# Design review: a minibinder against a DjlA N-terminal domain protein

The target was a co-chaperone DjlA N-terminal domain-containing protein from Pseudomonadota, possibly a single domain of it: MLIKMLPYEKKALLVELDRLLALSDNPLLWDGKTKDELTSDSDLNNLTIQKDSLETELLEEMEQYSPGLSDKGVFGGVFSRSAEDNLIEKLKVYPLSRIDAPGSRIQAATAVLKILLEDKKTENLATPKIIIFQLFLVALRDGQISSIEWMLLKDIQLYFKVPDFIFKDLLDRAEELNSEVSKTLSLIIE

The starting design was a 63-residue minibinder: MTKKEIRELRRFLIDFFVFMRFLPDLNDSDDSDDSDILEERKEFKKYLDKKFKYFKRVIKRSR

Modelled complex:
């Protein structure tokens, strides 16, 4: 529900940033198959990013409160294409032998991030805090922030010029909240 | 409770703790943002009250 606190344009930004973080290090599939499952008949142009039900449900829930994509016919959309589609496009420039290399994944994700952050600066002091805090909550959903997610979060911090002590405080708060939620949930369902 | 219901409850608890622990500390906004933020906080509370009633039923059914 933090997304409702954001201006119109920043609601769309937050959804796409969440999508990018959630997908940035996920397994890649060609023609629905892993790299090891490929045959000479496989369509290497059909690149997709594997998703789980937790990620899908989280993103669908956030999308209810934000502008849609203009390539899906939504009037007044902020972004024309999803971060997922942009990420697939950036990854396709790599040959199969290098596409899963950490450097290739980081470069593709960073290129998408640059697209998303174009002309998104704000003088509102609360907006960057809300965005970064929500992104920490998404990144910590599995308990750990991946190397790619951390690099994207640092780039977002630098873009919004958030001081290190505030960035650290937001992380500490997200970790504490995640721990408290897990503890409370266990008490309720047990 | 189903796996889906447990995930939904977890997201509700996240929203609840965000409301209780994070939102009060966003008081550094400028005056115009403060007014909009206060209205969104009121709507956030209405959302939580509605979800709380829903999850009371879900938890009672699942005891």
């Amino acid at each position: 529900m933090l997304i409702k606190m954001l201006p119109y344009e920043k609601k769309a930004l937050l959804v796409e940033l969440d999508r990018l973080l959630a997908l940035s290090d996920n397994p890649l599939l060609w023609d629905g198959k892993t790299k090891d499952e490929l045959t000479s008949d496989s369509d290497l142009n059909n690149l997709t990013i594997q998703k789980d039900s937790l990620e899908t449900e989280l993103l669908e829930e956030m999308e209810q409160y934000s502008p849609g994509l203009s390539d899906k016919g939504v009037f007044g959309g902020v972004f024309s294409r999803s971060a997922e589609d942009n990420l697939i496009e950036k990854l396709k420039v790599y040959p199969l032998s290098r596409i899963d290399a950490p450097g290739s994944r980081i470069q593709a994700a960073t290129a998408v991030l640059k697209i998303l952050l174009e002309d998104k600066k704000t003088e509102n002091l609360a907006t960057p805090k809300i965005i970064i805090f929500q992104l920490f909550l998404v990144a910590l959903r599995d308990g750990q922030i991946s190397s790619i997610e951390w690099m994207l979060l640092k780039d977002i911090q630098l873009y919004f010029k958030v001081p290190d002590f505030i960035f650290k405080d937001l992380l500490d708060r997200a970790e504490e909240l995640n721990s408290e939620v897990s503890k409370t949930l266990s008490l309720i369902i047990e | 409770m189903t796996k889906k219901e447990i995930r939904e409850l977890r997201r509700f608890l996240i929203d609840f703790f965000v409301f209780m622990r994070f939102l009060p500390d966003l008081n550094d906004s400028d005056d115009s943002d403060d007014s909009d933020i206060l209205e969104e906080r009121k709507e956030f509370k209405k959302y939580l009250d509605k979800k709380f009633k829903y999850f009371k039923r879900v938890i009672k059914r699942s005891r």

The site was mostly helical. The binder's first helix lay along hydrophobic target residues running from I188, L185, V181 and L177 to L170, F133, I130 and L2, with charged residues such as E57, E61, K129 and R173 alongside. Its second helix met the target's M1, K4, M5 and I188.

All structures and outcomes here were predicted by computation, and none was tested experimentally.

## Design 1: F17->V

The binder's F17 rested against target L177, E180 and V181. After the swap, the predicted interface was far less stable than that of the starting design. Valine reached only L177, and elsewhere the binder lost R11's salt bridge to target E57 and D15's hydrogen bond to target M1. The short side chain probably could not span the patch that the ring had covered.

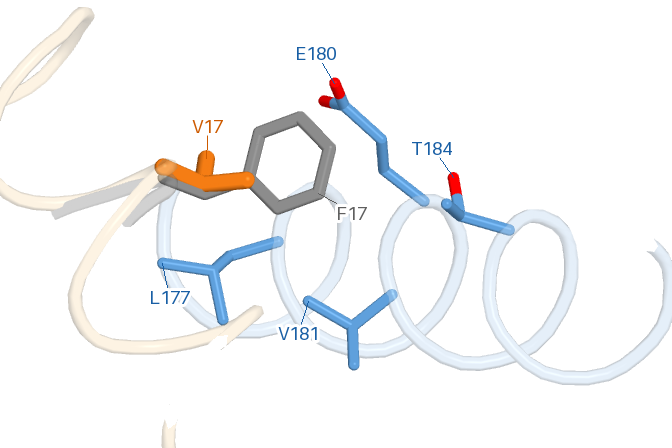
F17->V, with the old side chain in gray, the new one in orange, and target L177, E180, V181 and T184 in blue. These views use one predicted model apiece and draw its polar contacts as dashes; the text follows the consensus of the predictions, so the two can differ.

## Design 2: I14->F/L26->S/I59->L

Binder I14 touched target L177 and V181, while L26 met target K129 and I130, and I59 met target I188. The modelled interaction lost much of its strength against the starting design. No reliable bound arrangement emerged. Crowding at position 14 or lost hydrophobic contact at 26 could have been responsible, but the swaps were not separated.

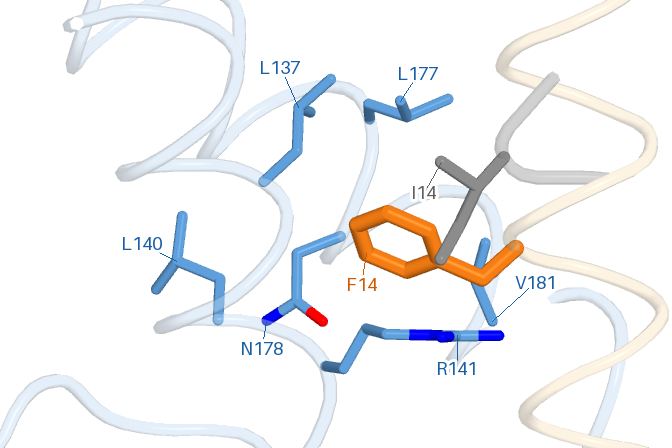
I14->F among target L137, L177, N178 and V181.

## Design 3: D25->Y

D25, late in the binder's first helix, formed a salt bridge with target R173. With tyrosine in place, predicted binding was stronger than for the starting design. The ring lay against target L170 and R173, and the residue hydrogen-bonded to D169. Covering this mixed surface apparently outweighed losing the charge pair. The swap was carried forward in the best design so far.

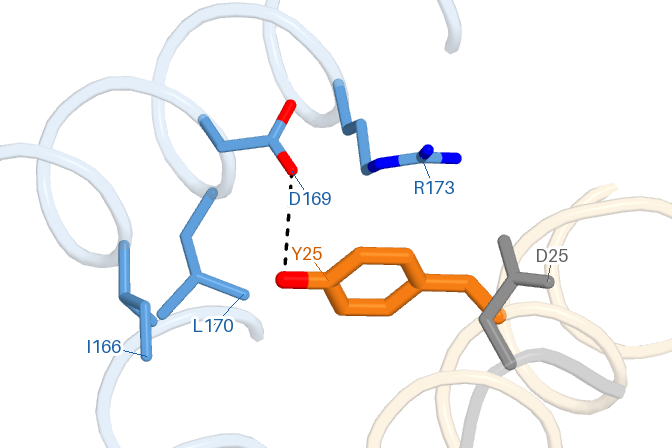
D25->Y beside target I166, D169, L170 and R173.

## Design 4: R11->L

The binder's R11, in the first helix, paired with target E61. Little effect on affinity was expected from the swap, and it was not kept. Leucine settled against target E57 and L58, so nonpolar contact may have made up for the salt bridge.

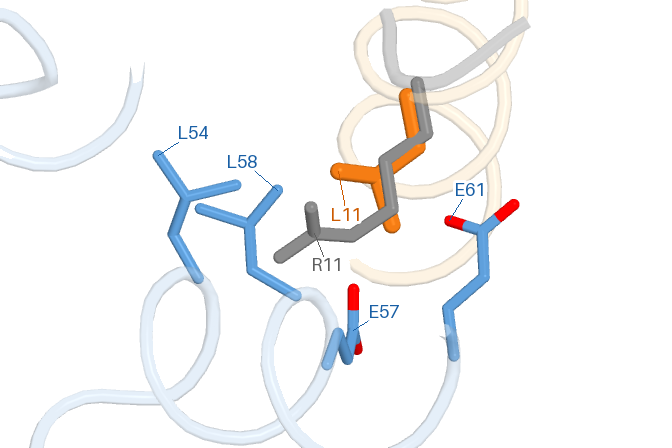
R11->L near target L54, E57, L58 and E61.

## Design 5: R21->Y/Y25->W/S29->Q

Binder R21 formed a salt bridge with target E180, Y25 engaged target D169, L170 and R173, and S29 hydrogen-bonded to target K129. Binding was predicted to be essentially unchanged from the best design so far, which stayed in place. Tryptophan preserved the tyrosine's contacts and added target K129, whereas Y21 only grazed target R173 and Q29 brushed target K129 and I166. A gain at position 25 may have offset the lost polar bonds, or each swap may have mattered little.

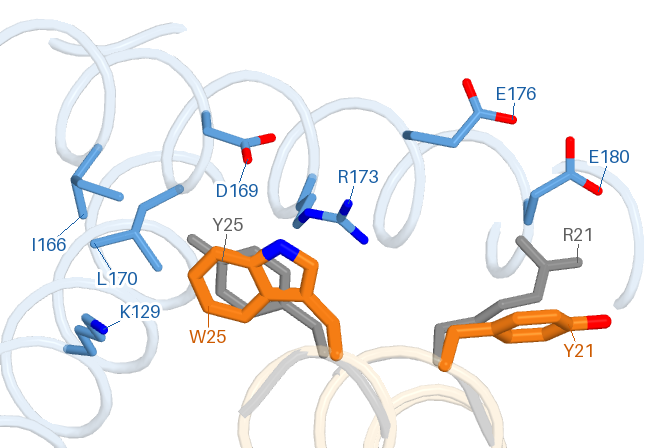
Y25->W and R21->Y with target K129, D169, L170, R173 and E180.

## Design 6: D15->I

D15, midway along the binder's first helix, sat against target M1. The computed interface after the swap was far less stable than in the best design so far. The binder could not be placed with confidence, leaving no contacts to explain the drop. One possibility was that the target's chain end needed a polar partner, ideally a negative one.

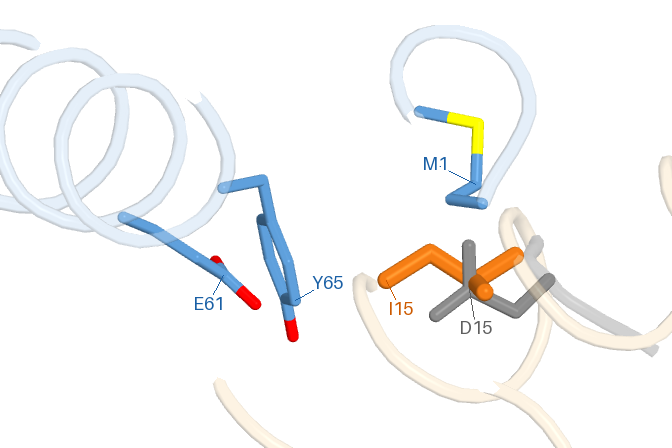
D15->I near target M1, E61 and Y65.

## Design 7: L13->K

The binder's L13 nestled among target V181, T184, L185 and I188. The variant's predicted interaction lost a great deal of strength against the best design so far, and its position on the target was uncertain. Lysine probably brought a charge into a largely hydrophobic patch with nothing to balance it.

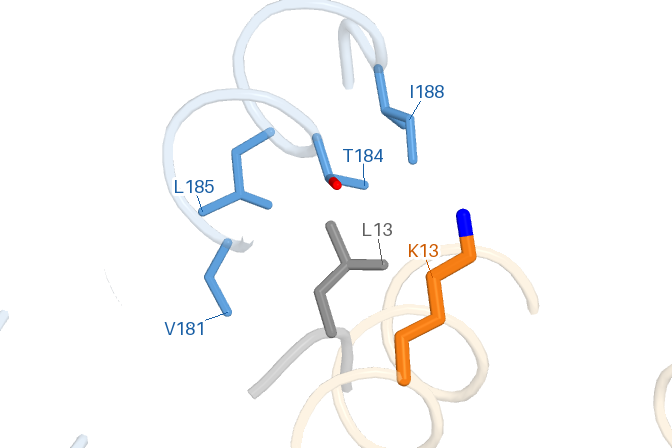
L13->K among target V181, T184, L185 and I188.

## Design 8: I14->T

Binder I14 lay against target L177 and V181. With threonine in place, modelled binding was about the same as for the best design so far, and isoleucine was retained. Threonine made only glancing contact with target L137, L177 and V181, suggesting that close packing here was dispensable, at least with a similarly branched side chain.

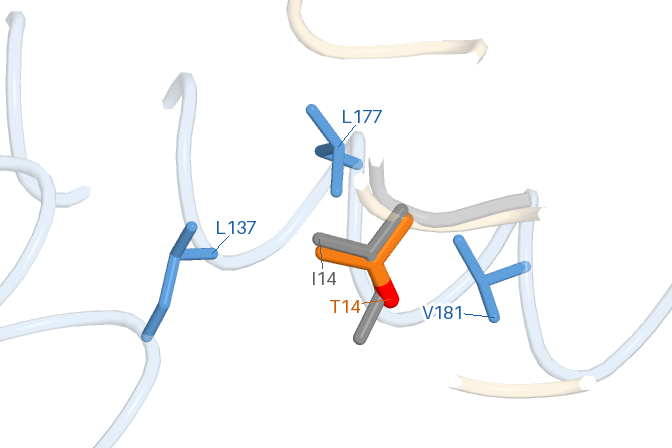
I14->T beside target L137, L177 and V181.

## Design 9: R11->E/I14->A/F17->V

Binder R11 paired with target E61, while I14 and F17 shared target L177 and V181, with F17 also reaching E180. The expected effect on affinity was strongly detrimental, and no dependable complex was obtained. F17->V had been damaging alone and might have sufficed. A glutamate facing target E57 and E61 could have added repulsion.

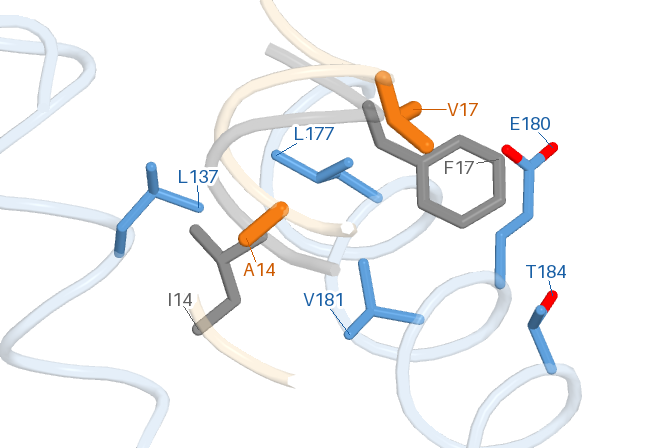
F17->V and I14->A with target L137, L177, E180 and V181.

## Design 10: R21->K

The binder's R21 made a salt bridge to target E180. Predicted binding was effectively unchanged relative to the best design so far, so arginine stayed. Lysine only skimmed target E176 and E180. Either a nearby positive charge was enough, or the bridge contributed little.

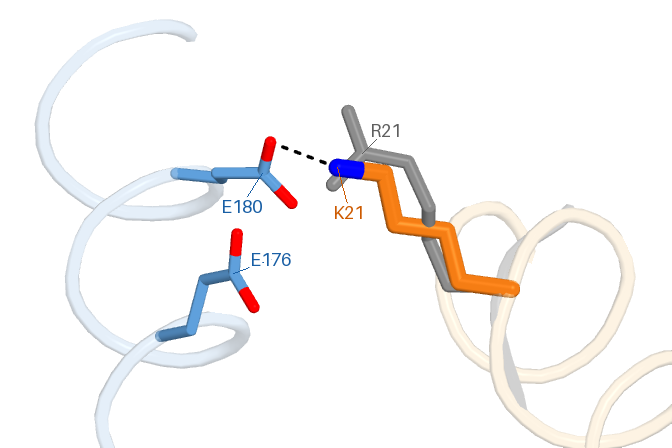
R21->K opposite target E176 and E180.

## Design 11: F22->E/R41->F/R63->L

Binder F22 sat among target L2, I130, F133 and L170. R41, on the second helix, grazed target M5, and the terminal R63 grazed target I188. After these swaps, the modelled interface was far less stable than in the best design so far.

Glutamate kept only F133 of the ring's partners and formed a salt bridge with target R173. F41 leaned on target M5, and L63 made no lasting contact. Removing the ring from its hydrophobic cluster was the likeliest cause, though this design did not isolate it.

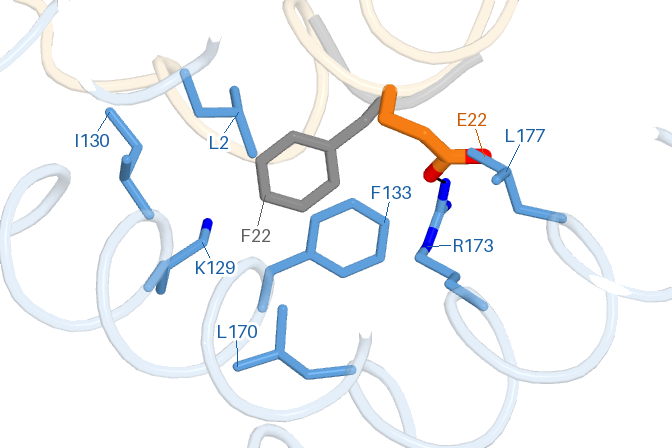
F22->E among target L2, I130, F133, L170 and R173.

## Design 12: F22->L

This swap changed only binder F22, the partner of target L2, I130, F133 and L170. The computed interaction lost strength against the best design so far, though less severely than in design 11. Leucine touched target F133, R173 and L177, and binder L26 picked up target L2 and F133. Hydrophobicity alone seemed unable to replace the ring's size and flat shape.

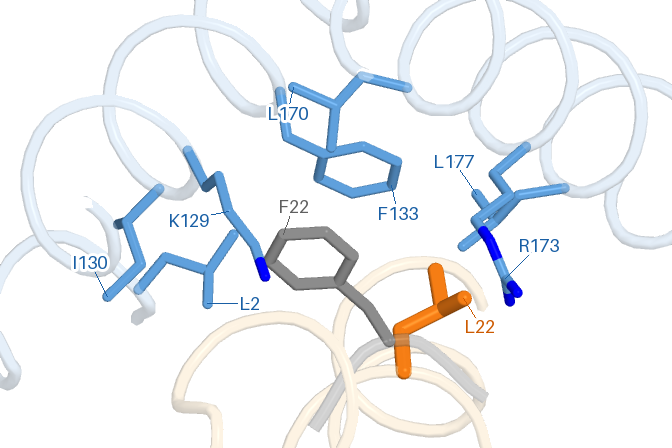
F22->L with target L2, I130, F133, L170, R173 and L177.

## Design 13: L9->W/F17->I/L26->I

Along the binder's first helix, L9 touched target L185 and I188, F17 covered target L177, E180 and V181, and L26 met target K129 and I130. With the swaps in place, predicted binding was far weaker than for the best design so far.

W9 and I26 kept their predecessors' partners, but I17 reached only target L177, as valine had. Binder I6 also lost target L185, and I59 lost target I188. The missing ring at 17 was a plausible cause, although the bulky tryptophan may also have displaced its neighbours.

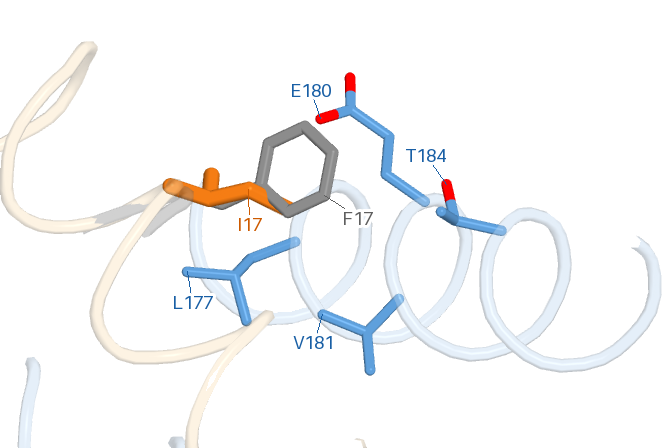
F17->I beside target L177, E180, V181 and T184.

## Design 14: E40->R/R41->M/K56->M

On the binder's second helix, E40 lay against target K4 and M5, R41 brushed M5, and K56 had no persistent target contact. The expected effect on affinity was beneficial, and all three swaps entered the best design so far.

R40 hydrogen-bonded to the backbone of target M5, and binder R40, M41 and F44 all contacted that methionine. Binder Y47 gained contact with target K4 and a hydrogen bond to E61, while binder L9 lost target I188. A closer fit around the target's N-terminal segment probably helped, but no single swap could be credited. M56 still made no steady contact.

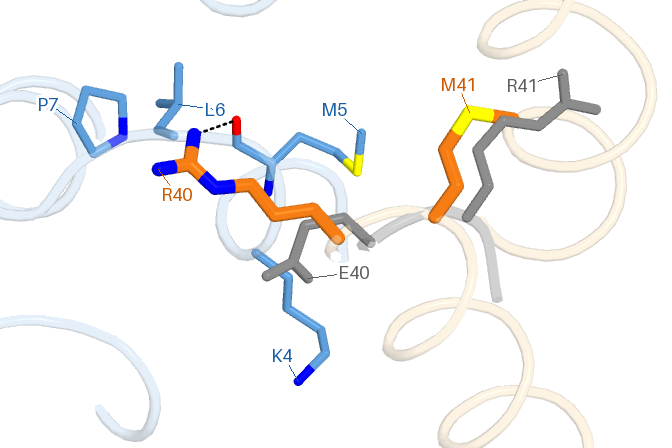
E40->R and R41->M alongside target K4, M5, L6 and P7.

## Design 15: R10->D/D15->Q/I59->T

Binder R10 hydrogen-bonded to target N178 and S182 and lay across V181 and L185. Binder D15 touched target M1 and bonded to its backbone, and I59 met target I188. Binding was predicted to be greatly weakened relative to the best design so far. With no trustworthy bound structure, the cause remained open. Aspartate was probably too short to replace arginine, and the other swaps removed a charge near target M1 and hydrophobic bulk near I188.

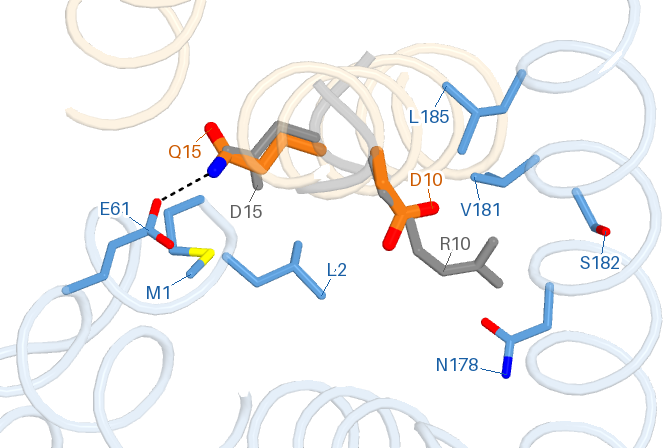
R10->D and D15->Q with target M1, N178, V181, S182 and L185.

## The final design

Design 14 was the best overall, carrying D25->Y/E40->R/R41->M/K56->M. Its interface was modelled with confidence, and it was predicted to bind better than the start. In this model, binder Y25 kept clear contact only with target R173, so its earlier hydrogen bond may not have been essential.

The final sequence was: MTKKEIRELRRFLIDFFVFMRFLPYLNDSDDSDDSDILERMKEFKKYLDKKFKYFMRVIKRSR

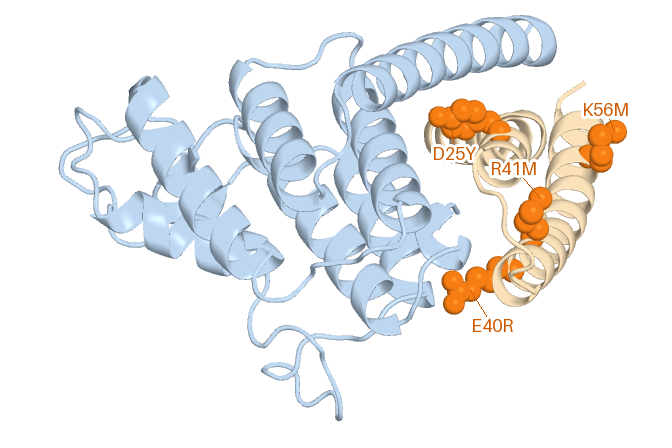
The final complex, with the target in pale blue, the binder in pale orange, and side chains that differ from the start as orange spheres.

## What this target wants from a binder

The predictions favored a hydrophobic face on the binder's first helix: leucine at 13 against target V181, L185 and I188, phenylalanine at 17 across target L177 and V181, and phenylalanine at 22 among target L2, I130, F133 and L170. They also favored an aromatic residue at 25 beside target R173, and the combination R40, M41 and M56, with the first two against target M5. Binder D15 appeared worth keeping, as did R10, though the latter was changed only alongside other swaps.

The models tolerated leucine at binder position 11, threonine at 14 and lysine at 21, without gain. They disfavored lysine at 13, isoleucine at 15, and every tested design that removed the ring at 17 or 22.